A nanobody against a DUF3303 domain-containing protein

The target was a DUF3303 domain-containing protein from the Bacteroidota/Chlorobiota group, possibly a single domain of the full protein. Its binding site combined an exposed strand edge with the face of a neighbouring helix.

Target sequence: MTYMIIERYYRYKVKKLYQRLEVRGRQLPEGVTYINSWVDEGMSTCYQVMESESHEQLKAWMSQWKEFCEFEVIPVISSEEAKKRALQG

Starting nanobody (VHH) sequence: EVQLVESGGGLVQPGGSLRLSCAASGFTFSDYYMSWVRQAPGKGLEWIGVISPGGRTYYNPSLKSLVTISRDNSKNTLYLQMNSLRAEDTATYYCARSWYMSRGYPLDDLDIWGQGTTVTVSS

Predicted complex (target, then binder):
Amino acid sequence: MTYMIIERYYRYKVKKLYQRLEVRGRQLPEGVTYINSWVDEGMSTCYQVMESESHEQLKAWMSQWKEFCEFEVIPVISSEEAKKRALQG
Amino acid sequence: EVQLVESGGGLVQPGGSLRLSCAASGFTFSDYYMSWVRQAPGKGLEWIGVISPGGRTYYNPSLKSLVTISRDNSKNTLYLQMNSLRAEDTATYYCARSWYMSRGYPLDDLDIWGQGTTVTVSS
Repeated sequence: MTYMIIERYYRYKVKKLYQRLEVRGRQLPEGVTYINSWVDEGMSTCYQVMESESHEQLKAWMSQWKEFCEFEVIPVISSEEAKKRALQG
Repeated sequence: EVQLVESGGGLVQPGGSLRLSCAASGFTFSDYYMSWVRQAPGKGLEWIGVISPGGRTYYNPSLKSLVTISRDNSKNTLYLQMNSLRAEDTATYYCARSWYMSRGYPLDDLDIWGQGTTVTVSS
């Protein structure tokens, strides 16, 4: 399943987050895939697309990073799937 | 010991208002998402909404106009303001903690629960 992850950085932890990312990478567990991400130009919020086999695997990945940001997890579908659902009704 | 204790429940007339409190202890309250959940007699759990560490709120769409969630991090306290209460709002109200928020699975995120406070809406 595909998820949009909104990560709202704790402002004084941004540098430490990127230092850890540089040293350790994303530390993705099996079954969790990073697709892409974008950070707002003010360096406050990351918009990240992930795939995960389960909510529990995604939760396990996020738990390694919880000291750096707030997490909001949104299950998402493709625009093509959204079109199919909208035209069915 | 990590603990959440709800208070402020009781009997209220239809159309009335009530504010519930949830006192948190044993953890850094300001680091966590906090949710309200309710269970009407004989019914399943109904997620009401959540407030982020930074104060951003999200609500169950069916309840959005009736409730307001707030927090006071200096008092380690979560609040639920309920207005225009109806008989169907009779329930046990729980506060609960999570370290993140999910729009798809809001009840699955909750790791610590309070004991609940009962609200009865009756004339």

The target's strand carried acidic E70 and E72 among hydrophobic F71, V73 and I74, with R8 nearby, while the helix presented H55, K59, M62, S63 and K66. The binder's CDR1 and CDR2 loops met the acidic side, and CDR3 spanned strand and helix. Each variant was made from the baseline, the best design up to that point. Nothing was measured in the laboratory; all structures and effects on binding were a model's predictions.

The mutation R103G removed a CDR3 side chain. The binder's arginine had formed a salt bridge with target E72, rested against I74 and made a backbone hydrogen bond with V73. The modelled interface deteriorated, and the starting design remained the baseline. The variant could not be placed reliably on the target, so its contacts were unknown. Glycine may have cost both the packing against I74 and the stiffness that held the backbone opposite V73.

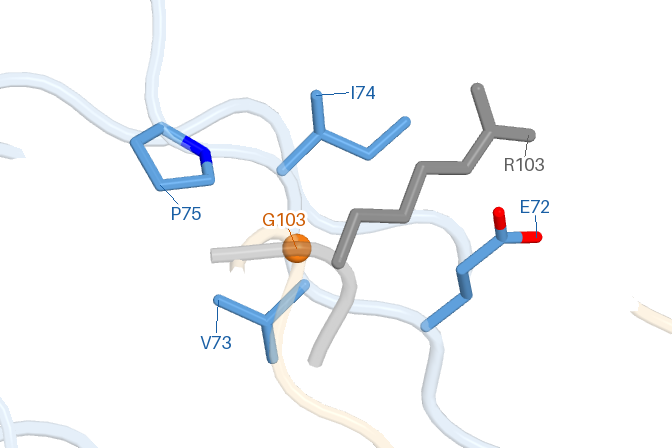
R103G, laid onto the earlier design's pose near E72, V73, I74 and P75, with the old side chain gray, the new residue orange and target residues blue. Dashes in these pictures mark polar contacts in a single prediction; the description keeps to bonds found in a majority of the models.

In CDR2, G54R put a long, positive side chain where glycine had offered only a backbone hydrogen bond to target E70. The mutation was predicted to be advantageous and entered the baseline. R54 kept that bond, added a salt bridge with E70, lay against Y10 and E70, and hydrogen bonded to the target backbone at R8 and Y9. Binder Y58 also gained a hydrogen bond to R8. Arginine probably suited the position because it could pair with the acid while reaching backbone groups beyond it.

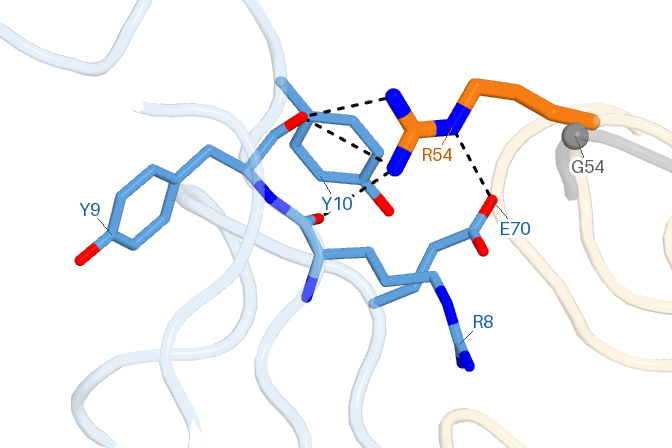
G54R beside target R8, Y9, Y10 and E70.

R54I exchanged this arginine, with its links to target R8, Y9, Y10 and E70, for a branched hydrocarbon. By the model, the variant was less likely to bind, and R54 stayed. No dependable arrangement of the complex emerged, but isoleucine's lack of charge and of side-chain hydrogen bond donors was a plausible cause.

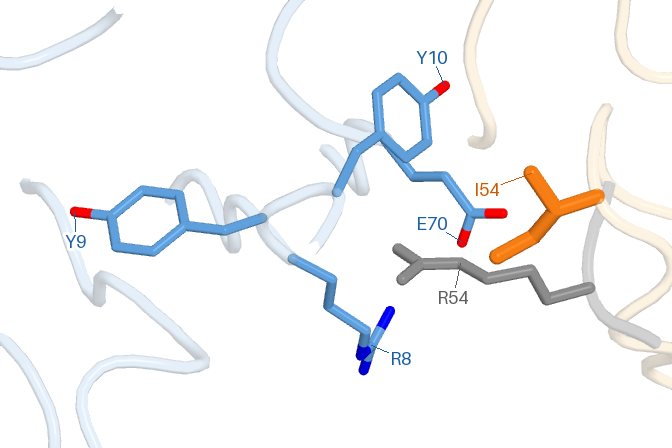
R54I with target R8, Y9, Y10 and E70.

Y100F took the hydroxyl off a CDR3 tyrosine that had hydrogen bonded to target H55 and nestled among H55, K59, M62, F71 and V73. The modelled interface improved, and the mutation joined G54R in the baseline. F100 retained the packing with K59, M62, F71 and V73, while binder D109 now touched and hydrogen bonded to H55 and formed a salt bridge with K59. The ring seemed sufficient for this largely hydrophobic pocket, and removing the hydroxyl may have let the aspartate approach the helix.

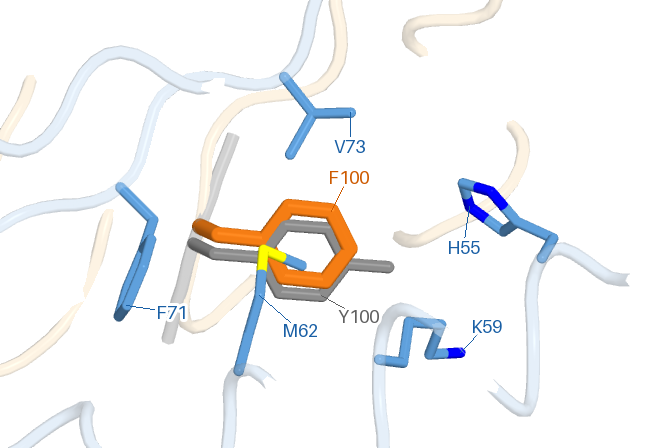
Y100F among target H55, K59, M62, F71 and V73.

S52P introduced proline at a CDR2 serine that had only grazed target E70. It was predicted to be damaging and was dropped. P52 made no lasting contact, binder R56 came away from target R8, and binder Y58 lost its hydrogen bond and packing with E72. Because proline restricts the backbone, it probably disturbed the loop that positioned these neighbours.

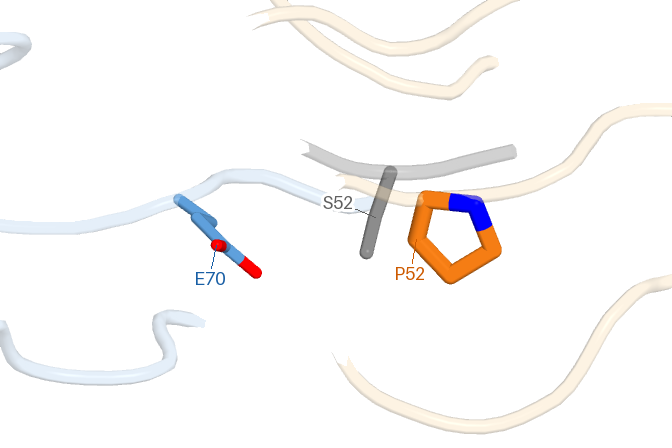
S52P next to target E70.

Further along CDR2, R56N replaced an arginine that had lain against target R8, close to a charge of the same sign. The modelled interface deteriorated, so R56 was retained. The asparagine had no stable partner, and binder Y58 lost its hold on target E72. Any relief of repulsion was apparently outweighed by the loss of packing.

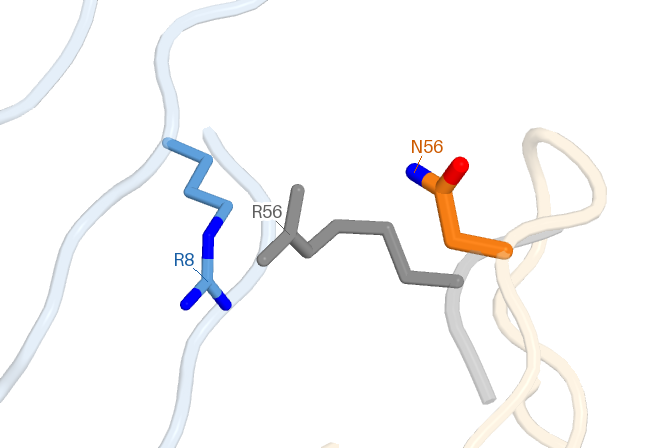
R56N next to target R8.

F100S substituted a small polar residue for the CDR3 ring lodged against target K59, M62, F71 and V73. The model judged the variant less likely to bind, and the baseline stood. Of those partners, serine reached only F71. Binder W99 gained contact with F71, and binder S102 took over from D109 at target H55, but these adjustments probably could not fill the space the ring had left.

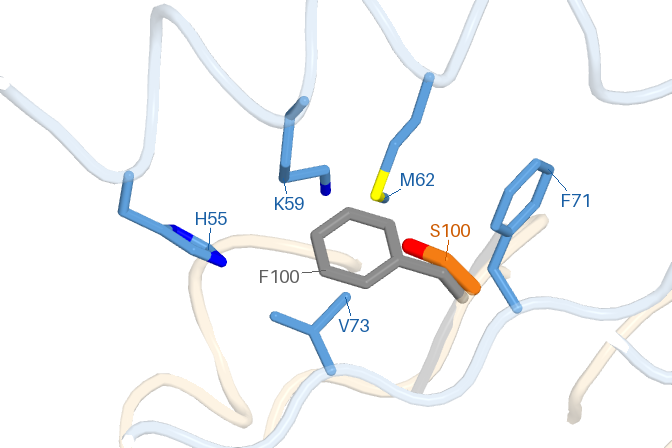
F100S among target H55, K59, M62, F71 and V73.

R54N placed a short, neutral amide where the CDR2 arginine had spanned target R8, Y9, Y10 and E70. The mutation was predicted to be damaging and was not kept. N54 made only a hydrogen bond to E70. Binder W99 picked up target F71, while binder Y58 let go of E72. Polarity alone seemed a poor substitute for arginine's charge and reach.

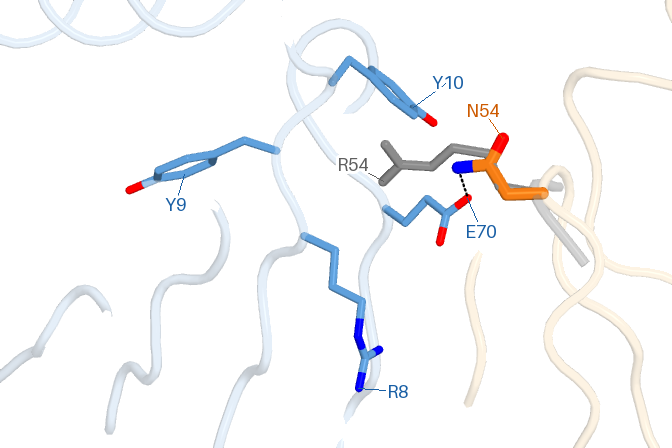
R54N beside target R8, Y9, Y10 and E70.

R54I was then tried on the baseline containing F100, again removing arginine's salt bridge to target E70 and its contacts with R8, Y9 and Y10. The modelled interface deteriorated, leaving the baseline unchanged. This time the complex could be interpreted: I54 leaned on E70, binder R56 formed a salt bridge with that acid, and binder Y58 parted from E72. Supplying the charge from another position apparently did not replace the whole R54 network.

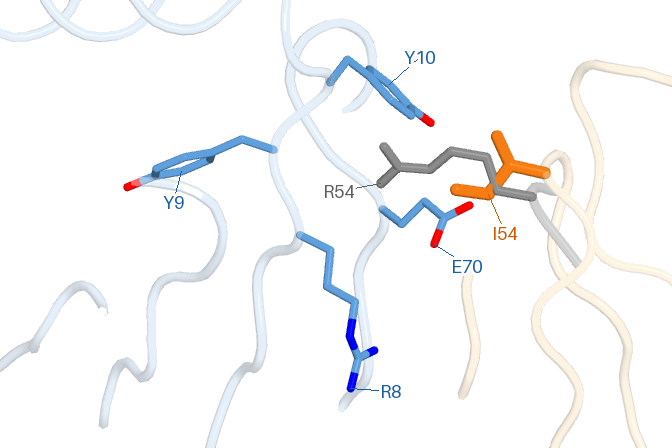
R54I near target R8, Y9, Y10 and E70.

Y58P altered the CDR2 tyrosine that had packed against target E72 and hydrogen bonded to it. The resulting design was less likely to bind, by the model, and was set aside. Proline did not engage the target consistently, and binder Y33 lost its packing on E70. The mutation removed direct contacts and may also have distorted the local backbone, two effects that this variant could not separate.

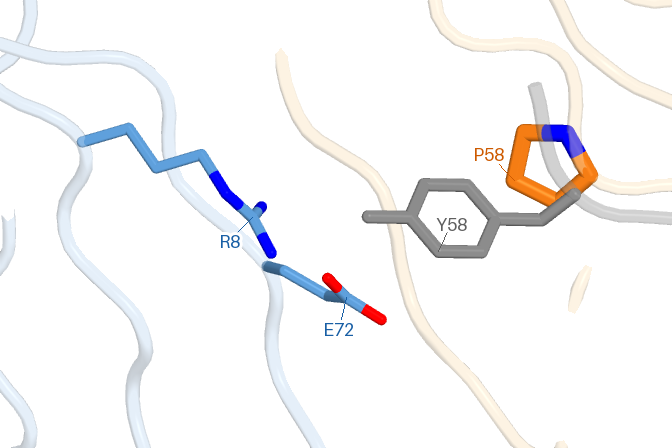
Y58P with target R8 and E72.

In CDR3, D109G deleted the side chain that had touched and hydrogen bonded to target H55 and paired with K59. This was predicted to be damaging, and D109 stayed. Glycine merely brushed K59, although binder Y105 and D108 took up contacts with H55. In CDR2, R56 gained a salt bridge with target E70, but R54 lost its bond to the R8 backbone, its packing on Y10 and its own backbone bond to E70. The missing charge pair at K59 was a likely cost, and the distant losses may have added to it.

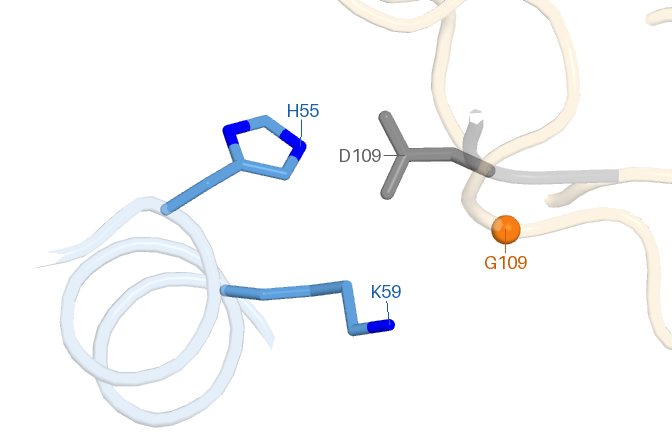
D109G beside target H55 and K59.

R56K kept the positive charge of the CDR2 residue lying against target R8 but changed its shape. The modelled interface deteriorated, and lysine was not adopted. K56 found no persistent contact. Together with R56N, this suggested that the useful feature was arginine's flat guanidinium group, which can stack on another arginine despite their like charges.

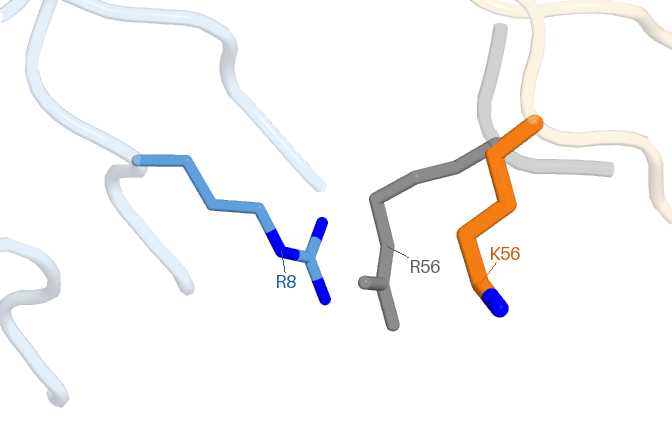
R56K next to target R8.

R103F brought an aromatic ring to the CDR3 position that had held a salt bridge with target E72, a backbone bond with V73 and packing against I74. By the model, the variant was more likely to bind, and it became the baseline. F103 gave up the salt bridge but preserved the V73 and I74 contacts, while binder Y33 now packed against E72 and hydrogen bonded to it. Read alongside R103G, this implied that the position needed bulk against I74 more than a positive charge.

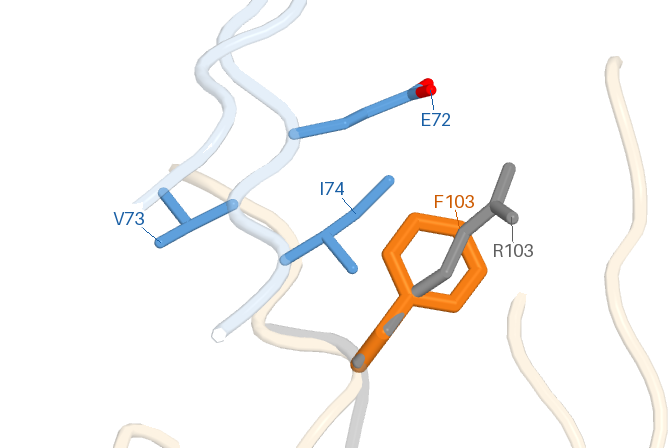
R103F beside target E72, V73 and I74.

F100R introduced a positive charge in place of the CDR3 ring, which in this baseline touched target H55, K59, M62, F71 and V73. The modelled interface deteriorated sharply, and F100 was kept. The model gave no trustworthy placement for the variant. Burying a charge among hydrophobic residues, close to positive K59, was probably costly.

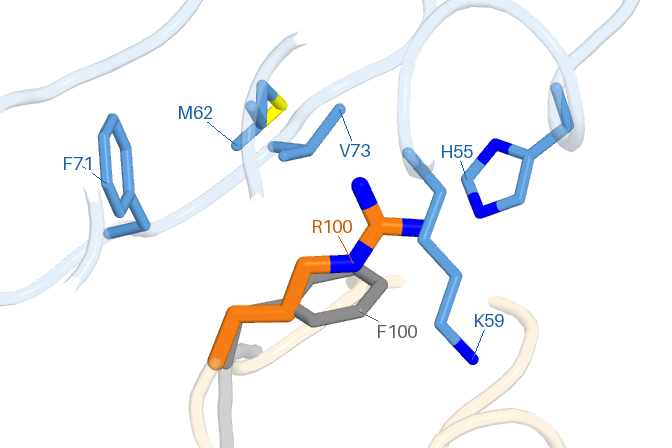
F100R among target H55, K59, M62, F71 and V73.

At the adjacent CDR3 position, W99Y exchanged one aromatic residue for another. Tryptophan had lain across M62, S63 and K66 of the target helix. The mutation was predicted to be severely damaging and was discarded. With no reliable complex, contacts could not explain the size of the effect, though tyrosine's smaller ring may have covered too little of the helix.

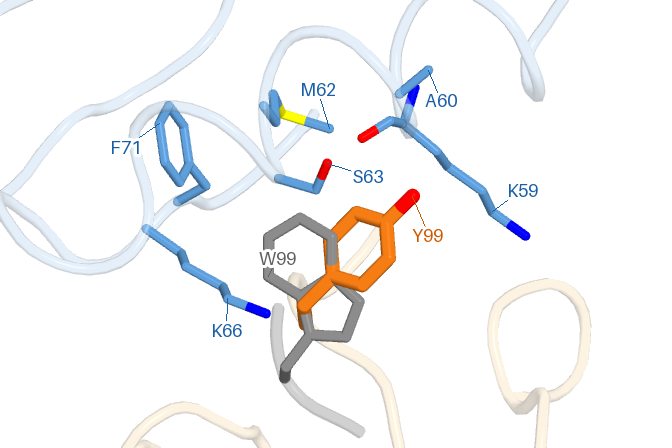
W99Y with target K59, A60, M62, S63, K66 and F71.

R54N was repeated on the baseline carrying F103, where the arginine still engaged target R8, Y9, Y10 and E70. The model rated the variant less likely to bind, and R54 remained. Asparagine again made just a hydrogen bond to E70. Binder R56 formed salt bridges with E70 and E72, while binder Y33 lost its bond to the F71 backbone. As before, new charge pairs elsewhere did not seem to compensate for arginine's reach from position 54.

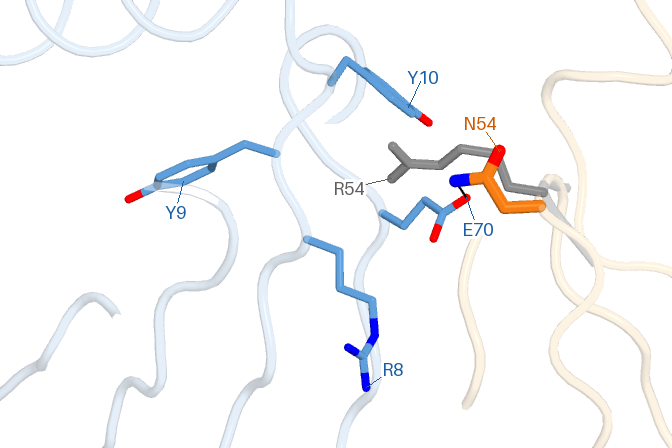
R54N with target R8, Y9, Y10 and E70.

F100E set a negative charge where the CDR3 ring had contacted target H55, K59, M62, F71 and V73. The design was far less likely to bind, by the model, and was rejected. It had no convincing bound arrangement. Although K59 offered a possible partner, both signs of charge had now fared very poorly here, which pointed to a need for hydrophobic filling.

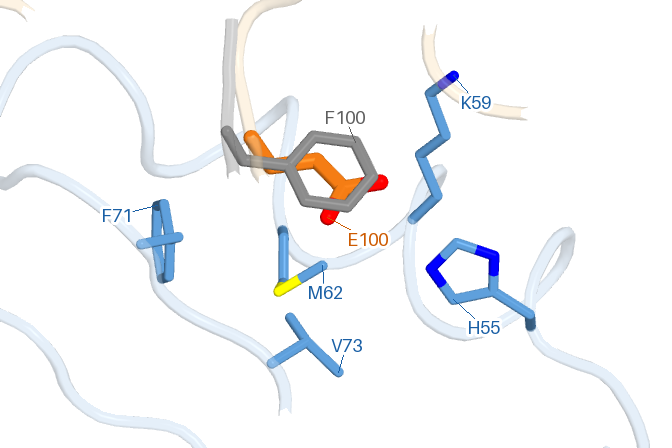
F100E among target H55, K59, M62, F71 and V73.

M101F changed a CDR3 methionine that had touched target E72 and formed backbone-to-backbone hydrogen bonds with F71 and V73. The modelled interface improved, and the mutation was carried into the baseline. F101 maintained the backbone bonds but no longer packed against E72, and binder Y105 gained contact with target P75. The ring showed no new contact of its own to explain the gain, so it may have acted by shaping the loop.

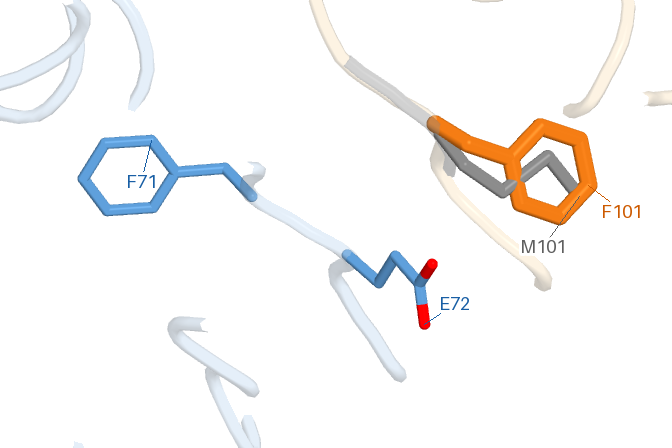
M101F beside target F71 and E72.

P53K replaced the CDR2 proline resting on target E70 with a flexible, positive residue. It was predicted to be damaging, and proline was retained. K53 still packed against E70 and added a backbone hydrogen bond to it, as well as a hydrogen bond to Y10. These contacts did not account for the outcome, although lost loop rigidity was one possibility.

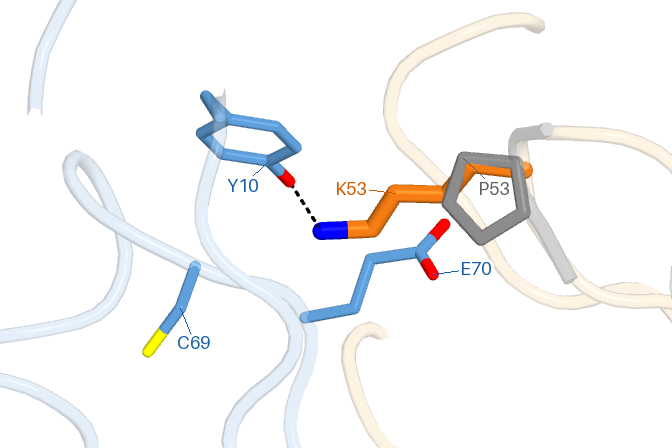
P53K near target Y10, C69 and E70.

The best design was G54R+Y100F+M101F+R103F. By the model, it was far more likely to bind than the starting nanobody, although its interface was predicted with only moderate confidence.

Final sequence: EVQLVESGGGLVQPGGSLRLSCAASGFTFSDYYMSWVRQAPGKGLEWIGVISPRGRTYYNPSLKSLVTISRDNSKNTLYLQMNSLRAEDTATYYCARSWFFSFGYPLDDLDIWGQGTTVTVSS

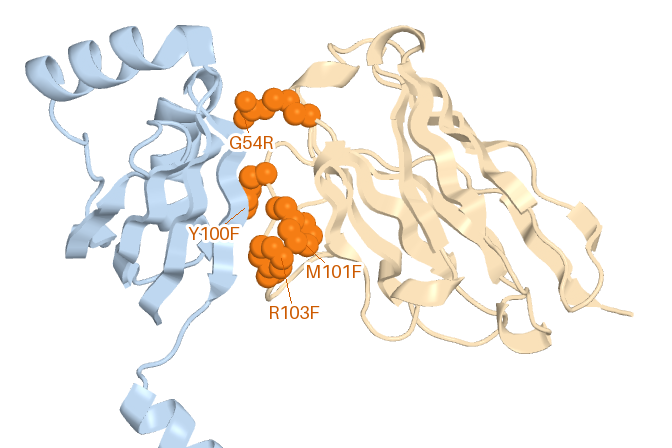
The whole final complex, with the target pale blue, the binder pale orange and the side chains of G54R+Y100F+M101F+R103F as orange spheres.

The predictions favored a binder whose CDR3 paired its backbone with target F71 and V73 and surrounded that pairing with aromatic side chains. Tryptophan at 99 covered the helix, phenylalanine at 100 filled the pocket between helix and strand, and phenylalanines at 101 and 103 carried the backbone bonds, the latter also lying against I74. Aspartate at 109 complemented target H55 and K59. On the acidic side, the preferred binder residues were arginine at 54 to link E70 with the backbone of R8 and Y9, arginine at 56 against R8, and tyrosine at 58 against E72, alongside Y33, which was never varied.

The predictions disfavored a charge at binder position 100 and tyrosine at 99 most strongly. They also ran against serine at 100, glycine at 103 or 109, the tested replacements for the arginines at 54 and 56, new prolines at 52 or 58, and lysine in place of the proline at 53.